# A nanobody against aminodeoxychorismate lyase

Target, aminodeoxychorismate lyase: MSEQELLAAINIPALPTLEGYLAPDTYLYPRDTSDLVFFRQAAKKMQTDIRTAWEQRAEDLAISSPAEMVNLASIIEKETAHPSDRNSVAAVFHNRLKIDMPLQTDPTVIYGMGETYRGNIRKVDLQTDTPWNTYTRRGLPATPIAMPGRAALLAAVQPAPTDALYFVSLNDGSGKSHFSNNLNAHNQAVQRYILKRP

Starting nanobody: EVQLQASGGGFVQPGGSLRLSCAASGATFSNYIMGWFRQAPGKEREFVSAITDDPDGFHYYADSVKGRFTISRDNSKNTVYLQMNSLRAEDTATYYCAWGYYSVSGPVFSYWGQGTQVTVSS

This is the structural model for those sequences.
Amino acid sequence: MSEQELLAAINIPALPTLEGYLAPDTYLYPRDTSDLVFFRQAAKKMQTDIRTAWEQRAEDLAISSPAEMVNLASIIEKETAHPSDRNSVAAVFHNRLKIDMPLQTDPTVIYGMGETYRGNIRKVDLQTDTPWNTYTRRGLPATPIAMPGRAALLAAVQPAPTDALYFVSLNDGSGKSHFSNNLNAHNQAVQRYILKRP
Amino acid sequence: EVQLQASGGGFVQPGGSLRLSCAASGATFSNYIMGWFRQAPGKEREFVSAITDDPDGFHYYADSVKGRFTISRDNSKNTVYLQMNSLRAEDTATYYCAWGYYSVSGPVFSYWGQGTQVTVSS
């Protein structure tokens, strides 16, 4: 598959290389291996991971195609700090999609800002409509926003069986989060884990 | 850009009261959080109180101020207030107003005011 064919299949706008779409698994780099051989191996692995994860999909998903799976997995990749939370993070996004609730995930805003991002998201950035901004638009961003790994692809099609709509870090160094299905429970978790600490 | 103007600080004796105000310009929003943080000399900034924009809004308080401080808002003025009662010497600090938004993963405080000094001394 050519770079252009892979980019078209993933529906990611105008990237100069495949590096953003390569599977994050470690590849051995012999000194004499050409860059083209490396990219072909990585592209083949990504295609295999996409196909196998899609084939293992659960029933009753908020997504309906391999392209949407890759898109959602790119968000899960950026939002998951601990592997044990991956399927629960996936469930939050599935649940929001099912009720037409905005995803409100900062990595999609950052992606749309591109080179203008300086480490902060300002009010104007949240309000600036871009094809990726999940605060101004409902549904998935226009393209994937990161290179998802195999585990994120699988989680995107095997969400945890929860009705959660929110999560917040436990803020205890573990990287794990608390998940809530309503705003009041979420606010109590924010108080307990984020705002109580002096 | 959001600009936060904090005011109402001053010098007060222990047991006294002060009311802080934070006026936000350019901050007419839905789904936001505003709050107060404080920093004493030589210490890290710490959370004091916050309020959500929901009409039945959730109120947050650090344990050290619960029962003594009350946060409130006036959306017609885009202003948040902190009523500080029963003040103690350890409440002496620069008080900073902050504005934030909710992401799927919780609140993010992205704008900060310059602060107002509160000094509690006998």

Both chains are numbered sequentially, without an antibody numbering scheme. In the starting model, the binder's CDR3 loop lay against target Phe93, Asp106 and Phe167. CDR1 reached target Lys123, while CDR2 and the framework covered the helix bearing target Asn187 and Val190.

Every structure and binding outcome here is a prediction, with no affinity measurement behind it. All swaps were made in the binder, each mutant being built from the running best and compared with it.

## CDR3 and its neighboring loops

The first mutant combined S103G, S105I and Y111F. Ser103 had grazed target Asp106, Ser105 had rested on target Phe167, and Tyr111 had lain against target Arg122 and Lys123, hydrogen bonding to the latter's backbone. The calculation strongly disfavored it. No reliable pose emerged; added flexibility at 103 or crowding at 105 may have disturbed CDR3.

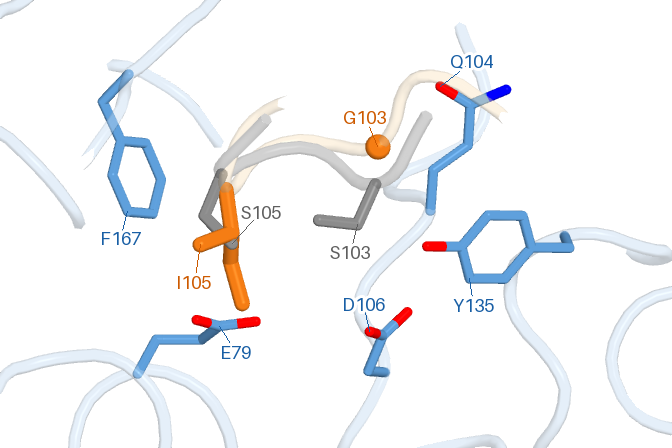
S105I and S103G near target Asp106 and Phe167, with old side chains gray, new ones orange and target residues blue. The close-ups each come from a single predicted structure, whose polar contacts are dashed; the text goes by what most predictions agree on, which may be fewer bonds.

Next came F29S, T52L and Y101R. Phe29 had contacted target Lys123, and Thr52 had brushed target Asn187. Tyr101 had hydrogen bonded to target Asp106 and packed against target Leu126 and Tyr135. A much weaker binder was expected, and its placement was uncertain. Arginine can pair with aspartate, but perhaps could not replace the ring's packing.

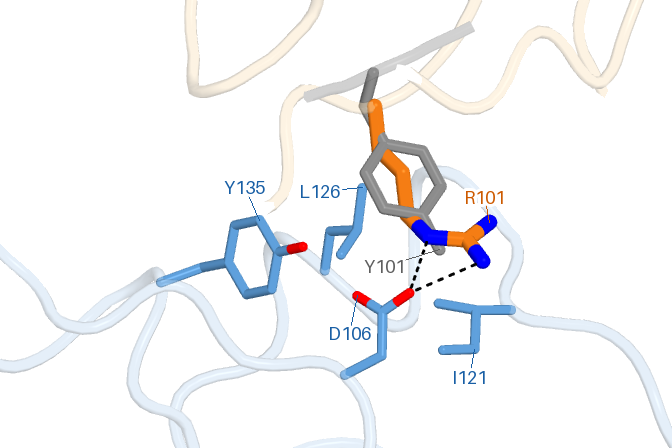
Y101R beside target Asp106, Leu126 and Tyr135.

D56N, F58Y and Y111S replaced an aspartate without steady contacts, a phenylalanine against target Asn187 and Gln188, and the tyrosine beside target Lys123. Favored by the calculation, this became the running best. Tyr58 kept the Asn187 contact, while Asn56 and Ser111 made no lasting ones. Binder Tyr102 lost its hydrogen bond to target Asn187, but binder Glu1 and Ser110 gained bonds to the target backbone at Lys123 and Ile121, respectively. Removing the bulky Tyr111 may have let that edge resettle.

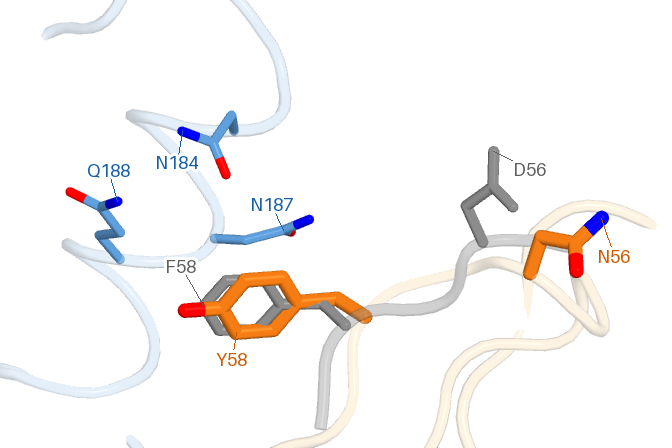
F58Y and D56N near target Asn184, Asn187 and Gln188.

## The surface around target Asp106 and Phe93

Y58H, Y101M and V104K altered the ring on target Asn187, the partner of target Asp106, and a valine nestled among target Phe93, Arg96, Thr105 and Phe167. That valine's backbone had also hydrogen bonded to the backbones of target Gln104 and Phe167. The mutant was heavily disfavored and could not be placed reliably. Lysine's charge probably suited the largely nonpolar pocket poorly.

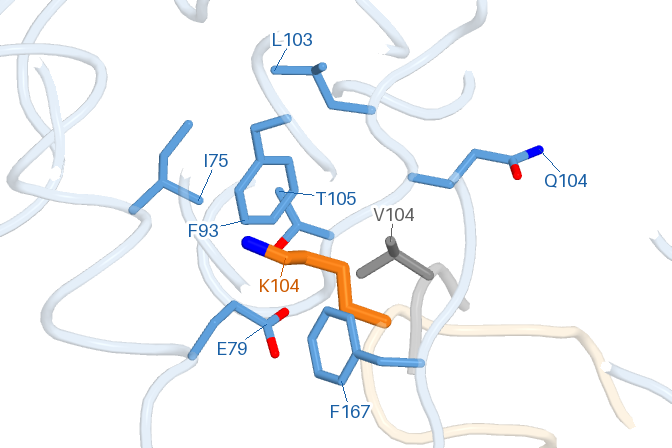
V104K overlaid on the earlier pose, with target Phe93, Thr105 and Phe167.

Y101N and V104S put small polar residues at the Asp106 contact and in the valine's pocket. This mutant was expected to bind far more weakly. No dependable complex was modelled, plausibly because both swaps surrendered nonpolar packing.

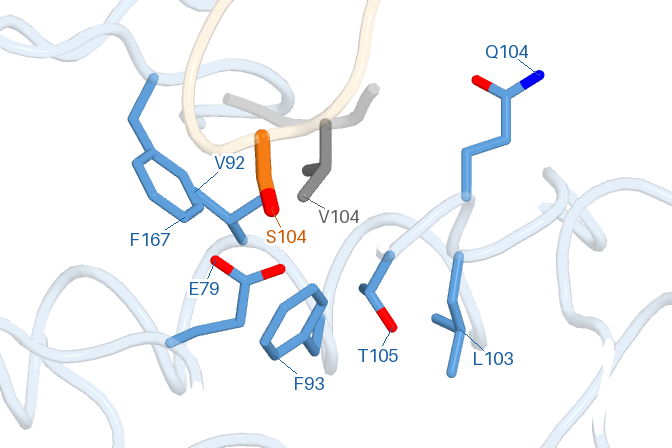
V104S among target Val92, Phe93 and Phe167.

Y101F removed the hydroxyl facing target Asp106, and V108I enlarged a residue that had only skimmed that aspartate. The calculation disfavored the pair by a wide margin, leaving the pose unresolved. Phenylalanine's ring cannot donate a conventional hydrogen bond, a likely cost, although the isoleucine may have contributed.

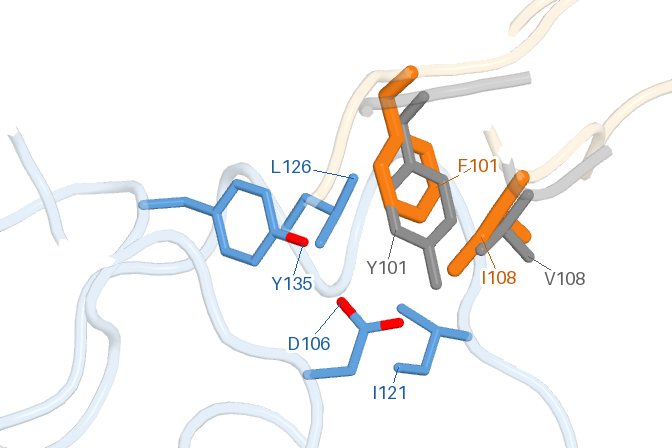
Y101F and V108I near target Asp106, Leu126 and Tyr135.

## The CDR1 and CDR2 flanks

A27E, F29W and G106Q came together. Ala27 had grazed target Lys123; Phe29 had covered target Lys123, Leu126 and Gln127; and Gly106 had lightly touched target Phe167 and His186. A weaker binder was expected. Glu27 formed no salt bridge, Gln106 made only glancing contacts, and Trp29 lost Leu126. Binder Val104 also stopped packing against target Gln104, suggesting that the larger residues shifted the fit.

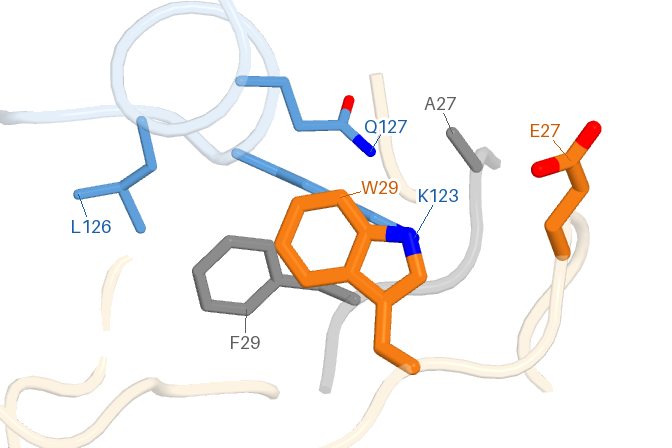
F29W and A27E beside target Lys123, Leu126 and Gln127.

Y58H, Y101W and S105Y changed the residues on target Asn187, Asp106 and Phe167, respectively. They were strongly disfavored. With no trustworthy pose to inspect, crowding by the larger CDR3 rings remained only a possible explanation.

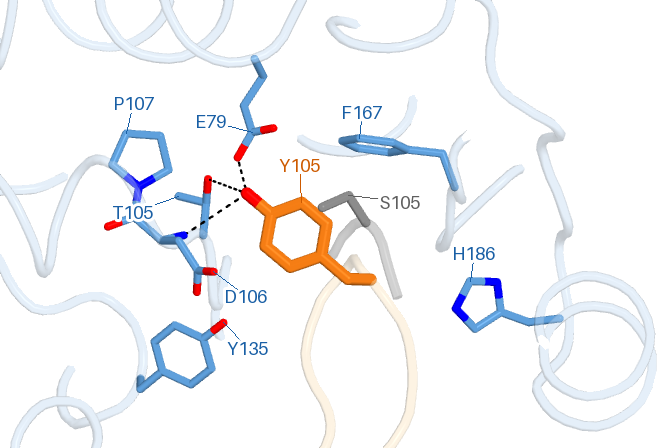
S105Y near target Glu79, Phe167 and His186.

P55R replaced a proline with no steady partner, and Y102E a tyrosine that had brushed target Gln104, Tyr135 and Asn187. Expected to be a stronger binder, this mutant became the running best. Neither new side chain made a firm contact, but binder Asn56 now lay against target Leu183 and hydrogen bonded to target Asn187. The benefit may have been indirect, through a repositioned CDR2.

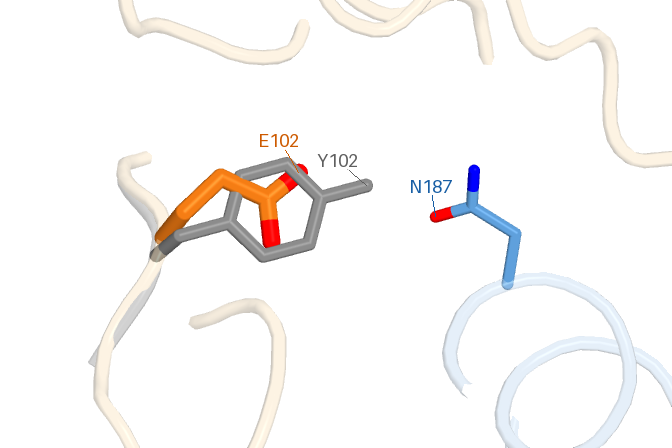
Y102E with target Asn187.

## The middle of CDR3

V104T, S105N and P107T made polar swaps at the pocket valine, the serine on target Phe167 and the proline on target Val190. The calculation strongly disfavored them. Thr104 added hydrogen bonds to the target backbone at Leu103 and Gln104, and Asn105 bonded to target Glu79. However, Thr104 lost packing against target Arg96, Gln104 and Thr105, and Thr107 only grazed Val190. The new bonds apparently did not repay the lost packing.

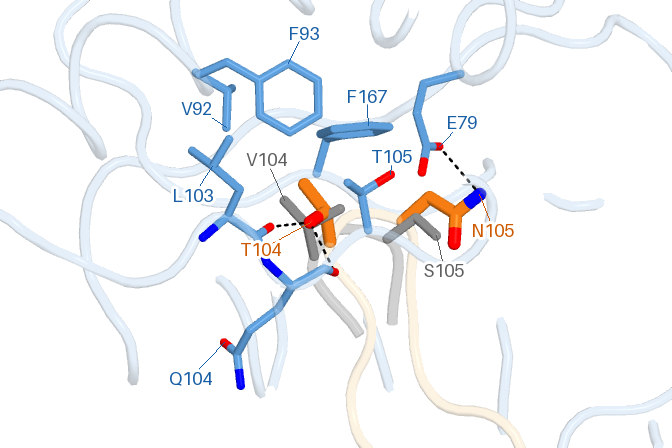
V104T and S105N near target Glu79, Phe93 and Phe167.

Y101H, S103F and S105K changed the tyrosine bonded to target Asp106, the serine skimming it, and the serine on target Phe167. Far weaker binding was expected, and no convincing pose appeared. Bulk replacing the serines may have crowded the loop, but the swaps could not be judged separately.

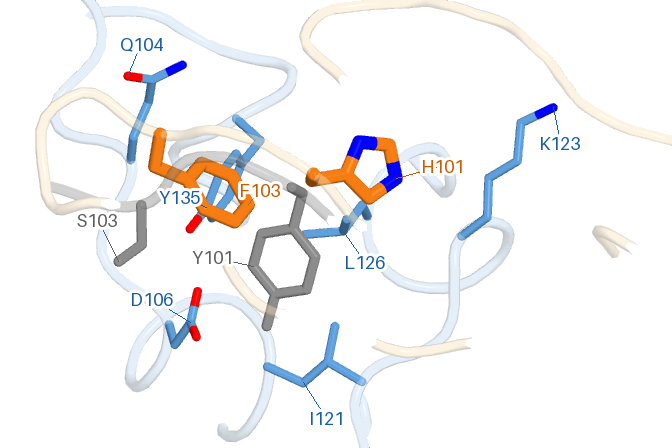
Y101H and S103F overlaid on the earlier pose, with target Asp106, Leu126 and Tyr135.

A27L, Y101F and V104I altered the light contact with target Lys123, the bond to target Asp106 and the pocket residue. This combination was sharply disfavored, with no settled placement. Isoleucine may have overfilled the pocket, though the missing hydroxyl at 101 was also a suspect.

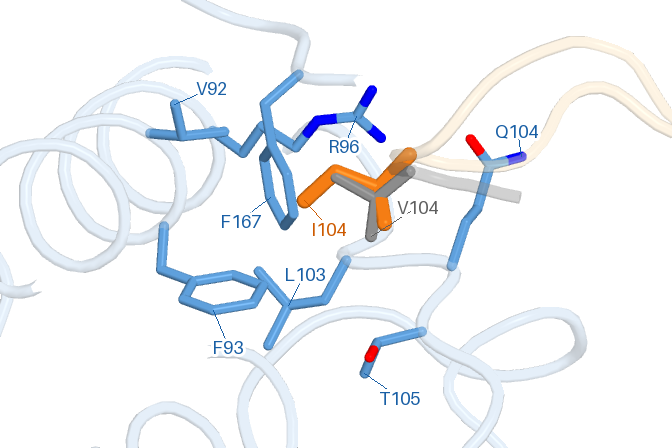
V104I among target Phe93, Arg96 and Phe167.

Y32D and S103M replaced a tyrosine hydrogen bonded to target Gln127 and the serine skimming target Asp106. The mutant was expected to be a weaker binder. Met103 packed against Asp106, while Asp32 merely brushed target Lys123. Binder Gly26, Glu46 and Asn56 lost contacts with target Lys123, Pro198 and Leu183, respectively, suggesting a wider shift.

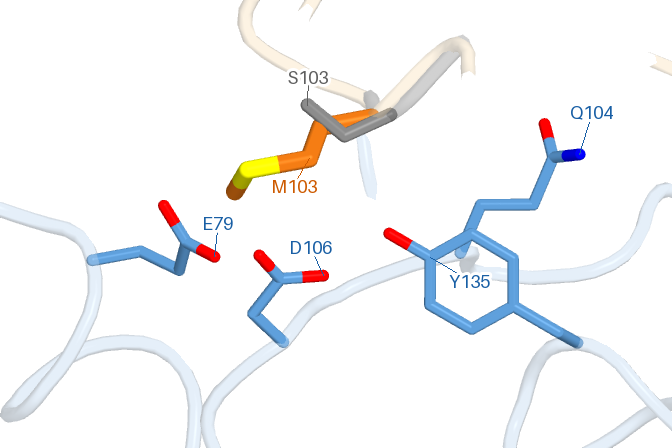
S103M near target Gln104, Asp106 and Tyr135.

G26S changed a glycine whose backbone bonded to target Lys123, while Y101K changed the partner of target Asp106. The calculation heavily disfavored them and gave no reliable pose. As with arginine, a flexible positive chain seemed a poor substitute for the ring.

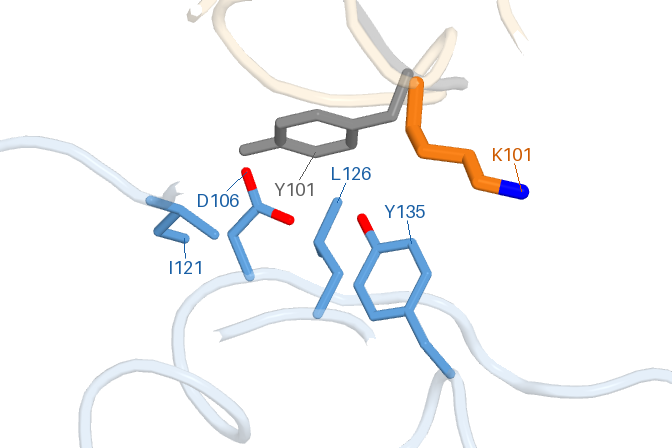
Y101K overlaid on the earlier pose, with target Asp106, Leu126 and Tyr135.

W99E and V104Y replaced the tryptophan against target Lys123 and the pocket valine. A much weaker binder was expected. Its position was uncertain, but tyrosine was probably too large for the pocket, and glutamate gave up tryptophan's broad surface.

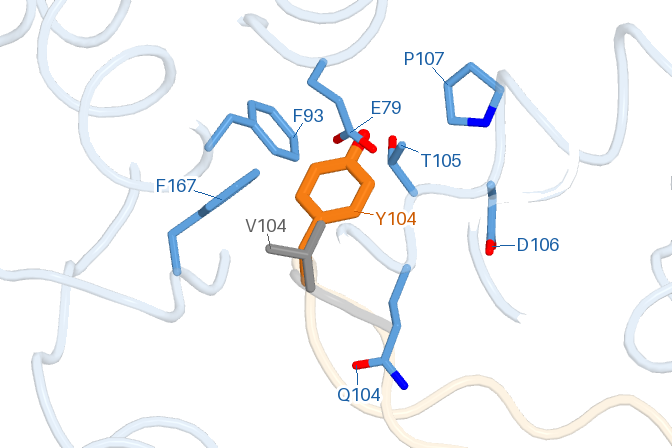
V104Y overlaid on the earlier pose, with target Phe93, Thr105 and Phe167.

## The Lys123 edge and the Asn187 helix

Y32Q, G57D and Y101H changed the tyrosine bonded to target Gln127, a glycine without steady contacts, and the tyrosine bonded to target Asp106. The calculation favored this mutant, making it the running best. His101 kept the Asp106 bond and packed against target Leu126 and Tyr135, while Gln32 and Asp57 had no lasting partners. Binder Ala27 took over backbone bonding to target Lys123 from binder Glu1 and Gly26. Histidine's polar ring evidently fitted, pointing to its companion swaps in the earlier Y101H mutant, although the contacts did not explain the gain.

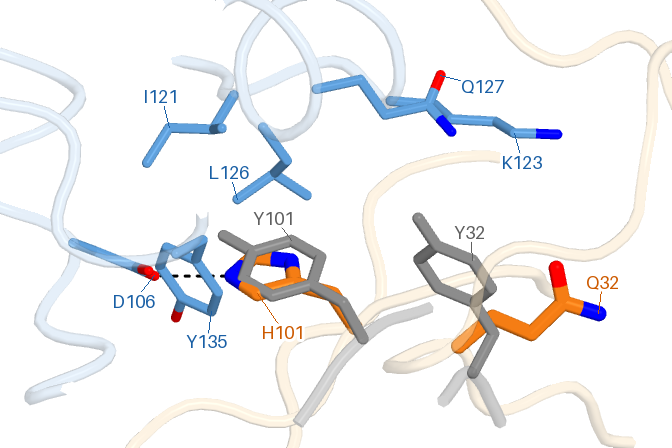
Y101H and Y32Q near target Asp106, Leu126, Gln127 and Tyr135.

G26F, Y58T and S105G altered residues that had grazed target Lys123, packed against target Asn187 and rested on target Phe167, respectively. The mutant was expected to be far weaker. Phe26 gained packing on Lys123 and Thr58 bonded to Asn187, but binder Asn56 lost its own bond there. Gly105 hardly touched Phe167 and may have loosened CDR3.

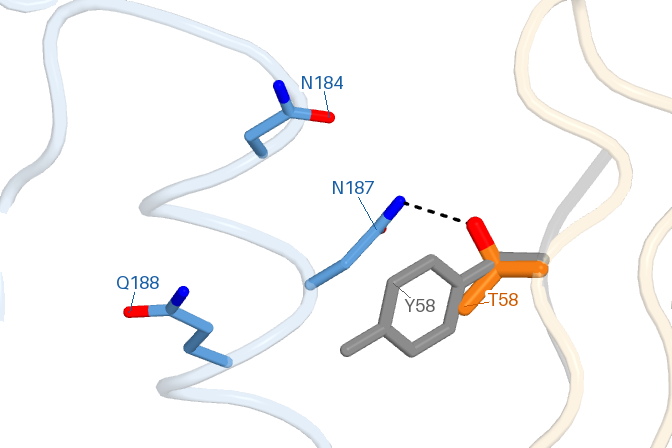
Y58T beside target Asn184, Asn187 and Gln188.

A27W, P107L and S110K replaced the alanine bonded to target Lys123, the proline on target Val190 and a serine brushing target Asn120 and Ile121. They were strongly disfavored. Trp27 lost the backbone bond, Leu107 still contacted Val190, and Lys110 remained peripheral. These modest changes hardly explained so large a drop; losing proline's rigidity may have mattered.

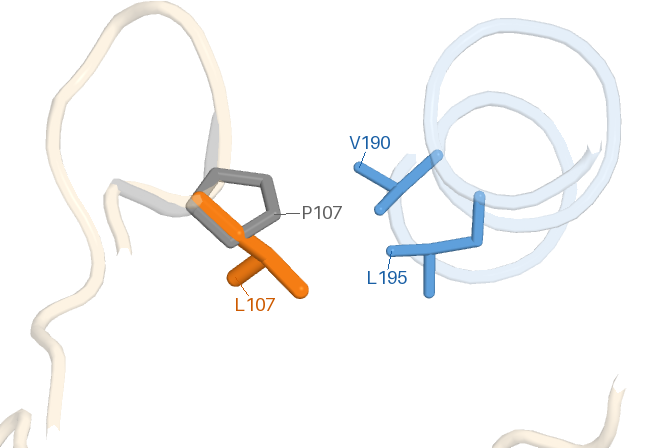
P107L near target Val190 and Leu195.

## The assembled interface

The best design overall carried Y32Q, P55R, D56N, G57D, F58Y, Y101H, Y102E and Y111S. It was expected to bind far more strongly than the start, and its interface was modelled with confidence.

Final nanobody: EVQLQASGGGFVQPGGSLRLSCAASGATFSNQIMGWFRQAPGKEREFVSAITDDRNDYHYYADSVKGRFTISRDNSKNTVYLQMNSLRAEDTATYYCAWGHESVSGPVFSSWGQGTQVTVSS

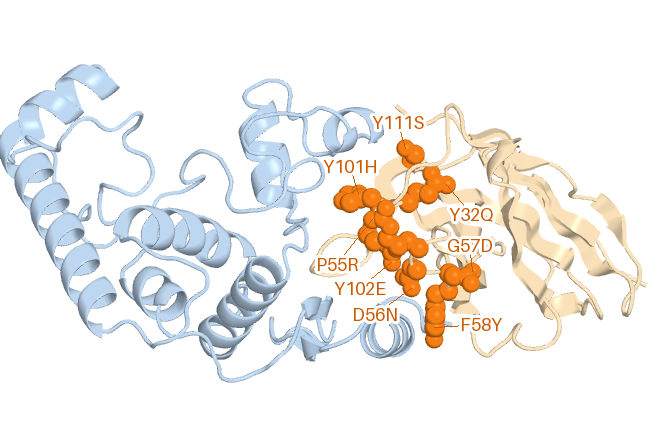
The final complex, with the target pale blue, the binder pale orange and side chains differing from the start as orange spheres.

## What this target wants from a binder

The predictions favored a compact, nonpolar valine at binder position 104, against target Phe93 and Phe167, with its backbone bonded to the target's. At 101 they favored tyrosine or histidine, rings able to bond to target Asp106 while packing against target Leu126 and Tyr135. Small serines at 103 and 105 and proline at 107 persisted.

On the flanks, binder Phe29 and Trp99 covered target Lys123, and binder Ala27 bonded to it through the backbone. Binder Asn56, Tyr58 and Tyr60 supplied polar groups and aromatic surface around target Asn187, with binder Phe47 against target Leu195.

The predictions argued against polar or larger residues at 104, flexible chains, phenylalanine or tryptophan at 101, bulk at 103 or 105, and trading packing for extra hydrogen bonds. Polar swaps fared better at loosely engaged positions such as 55, 57 and 102. Because every mutant combined swaps, these preferences remain inferences.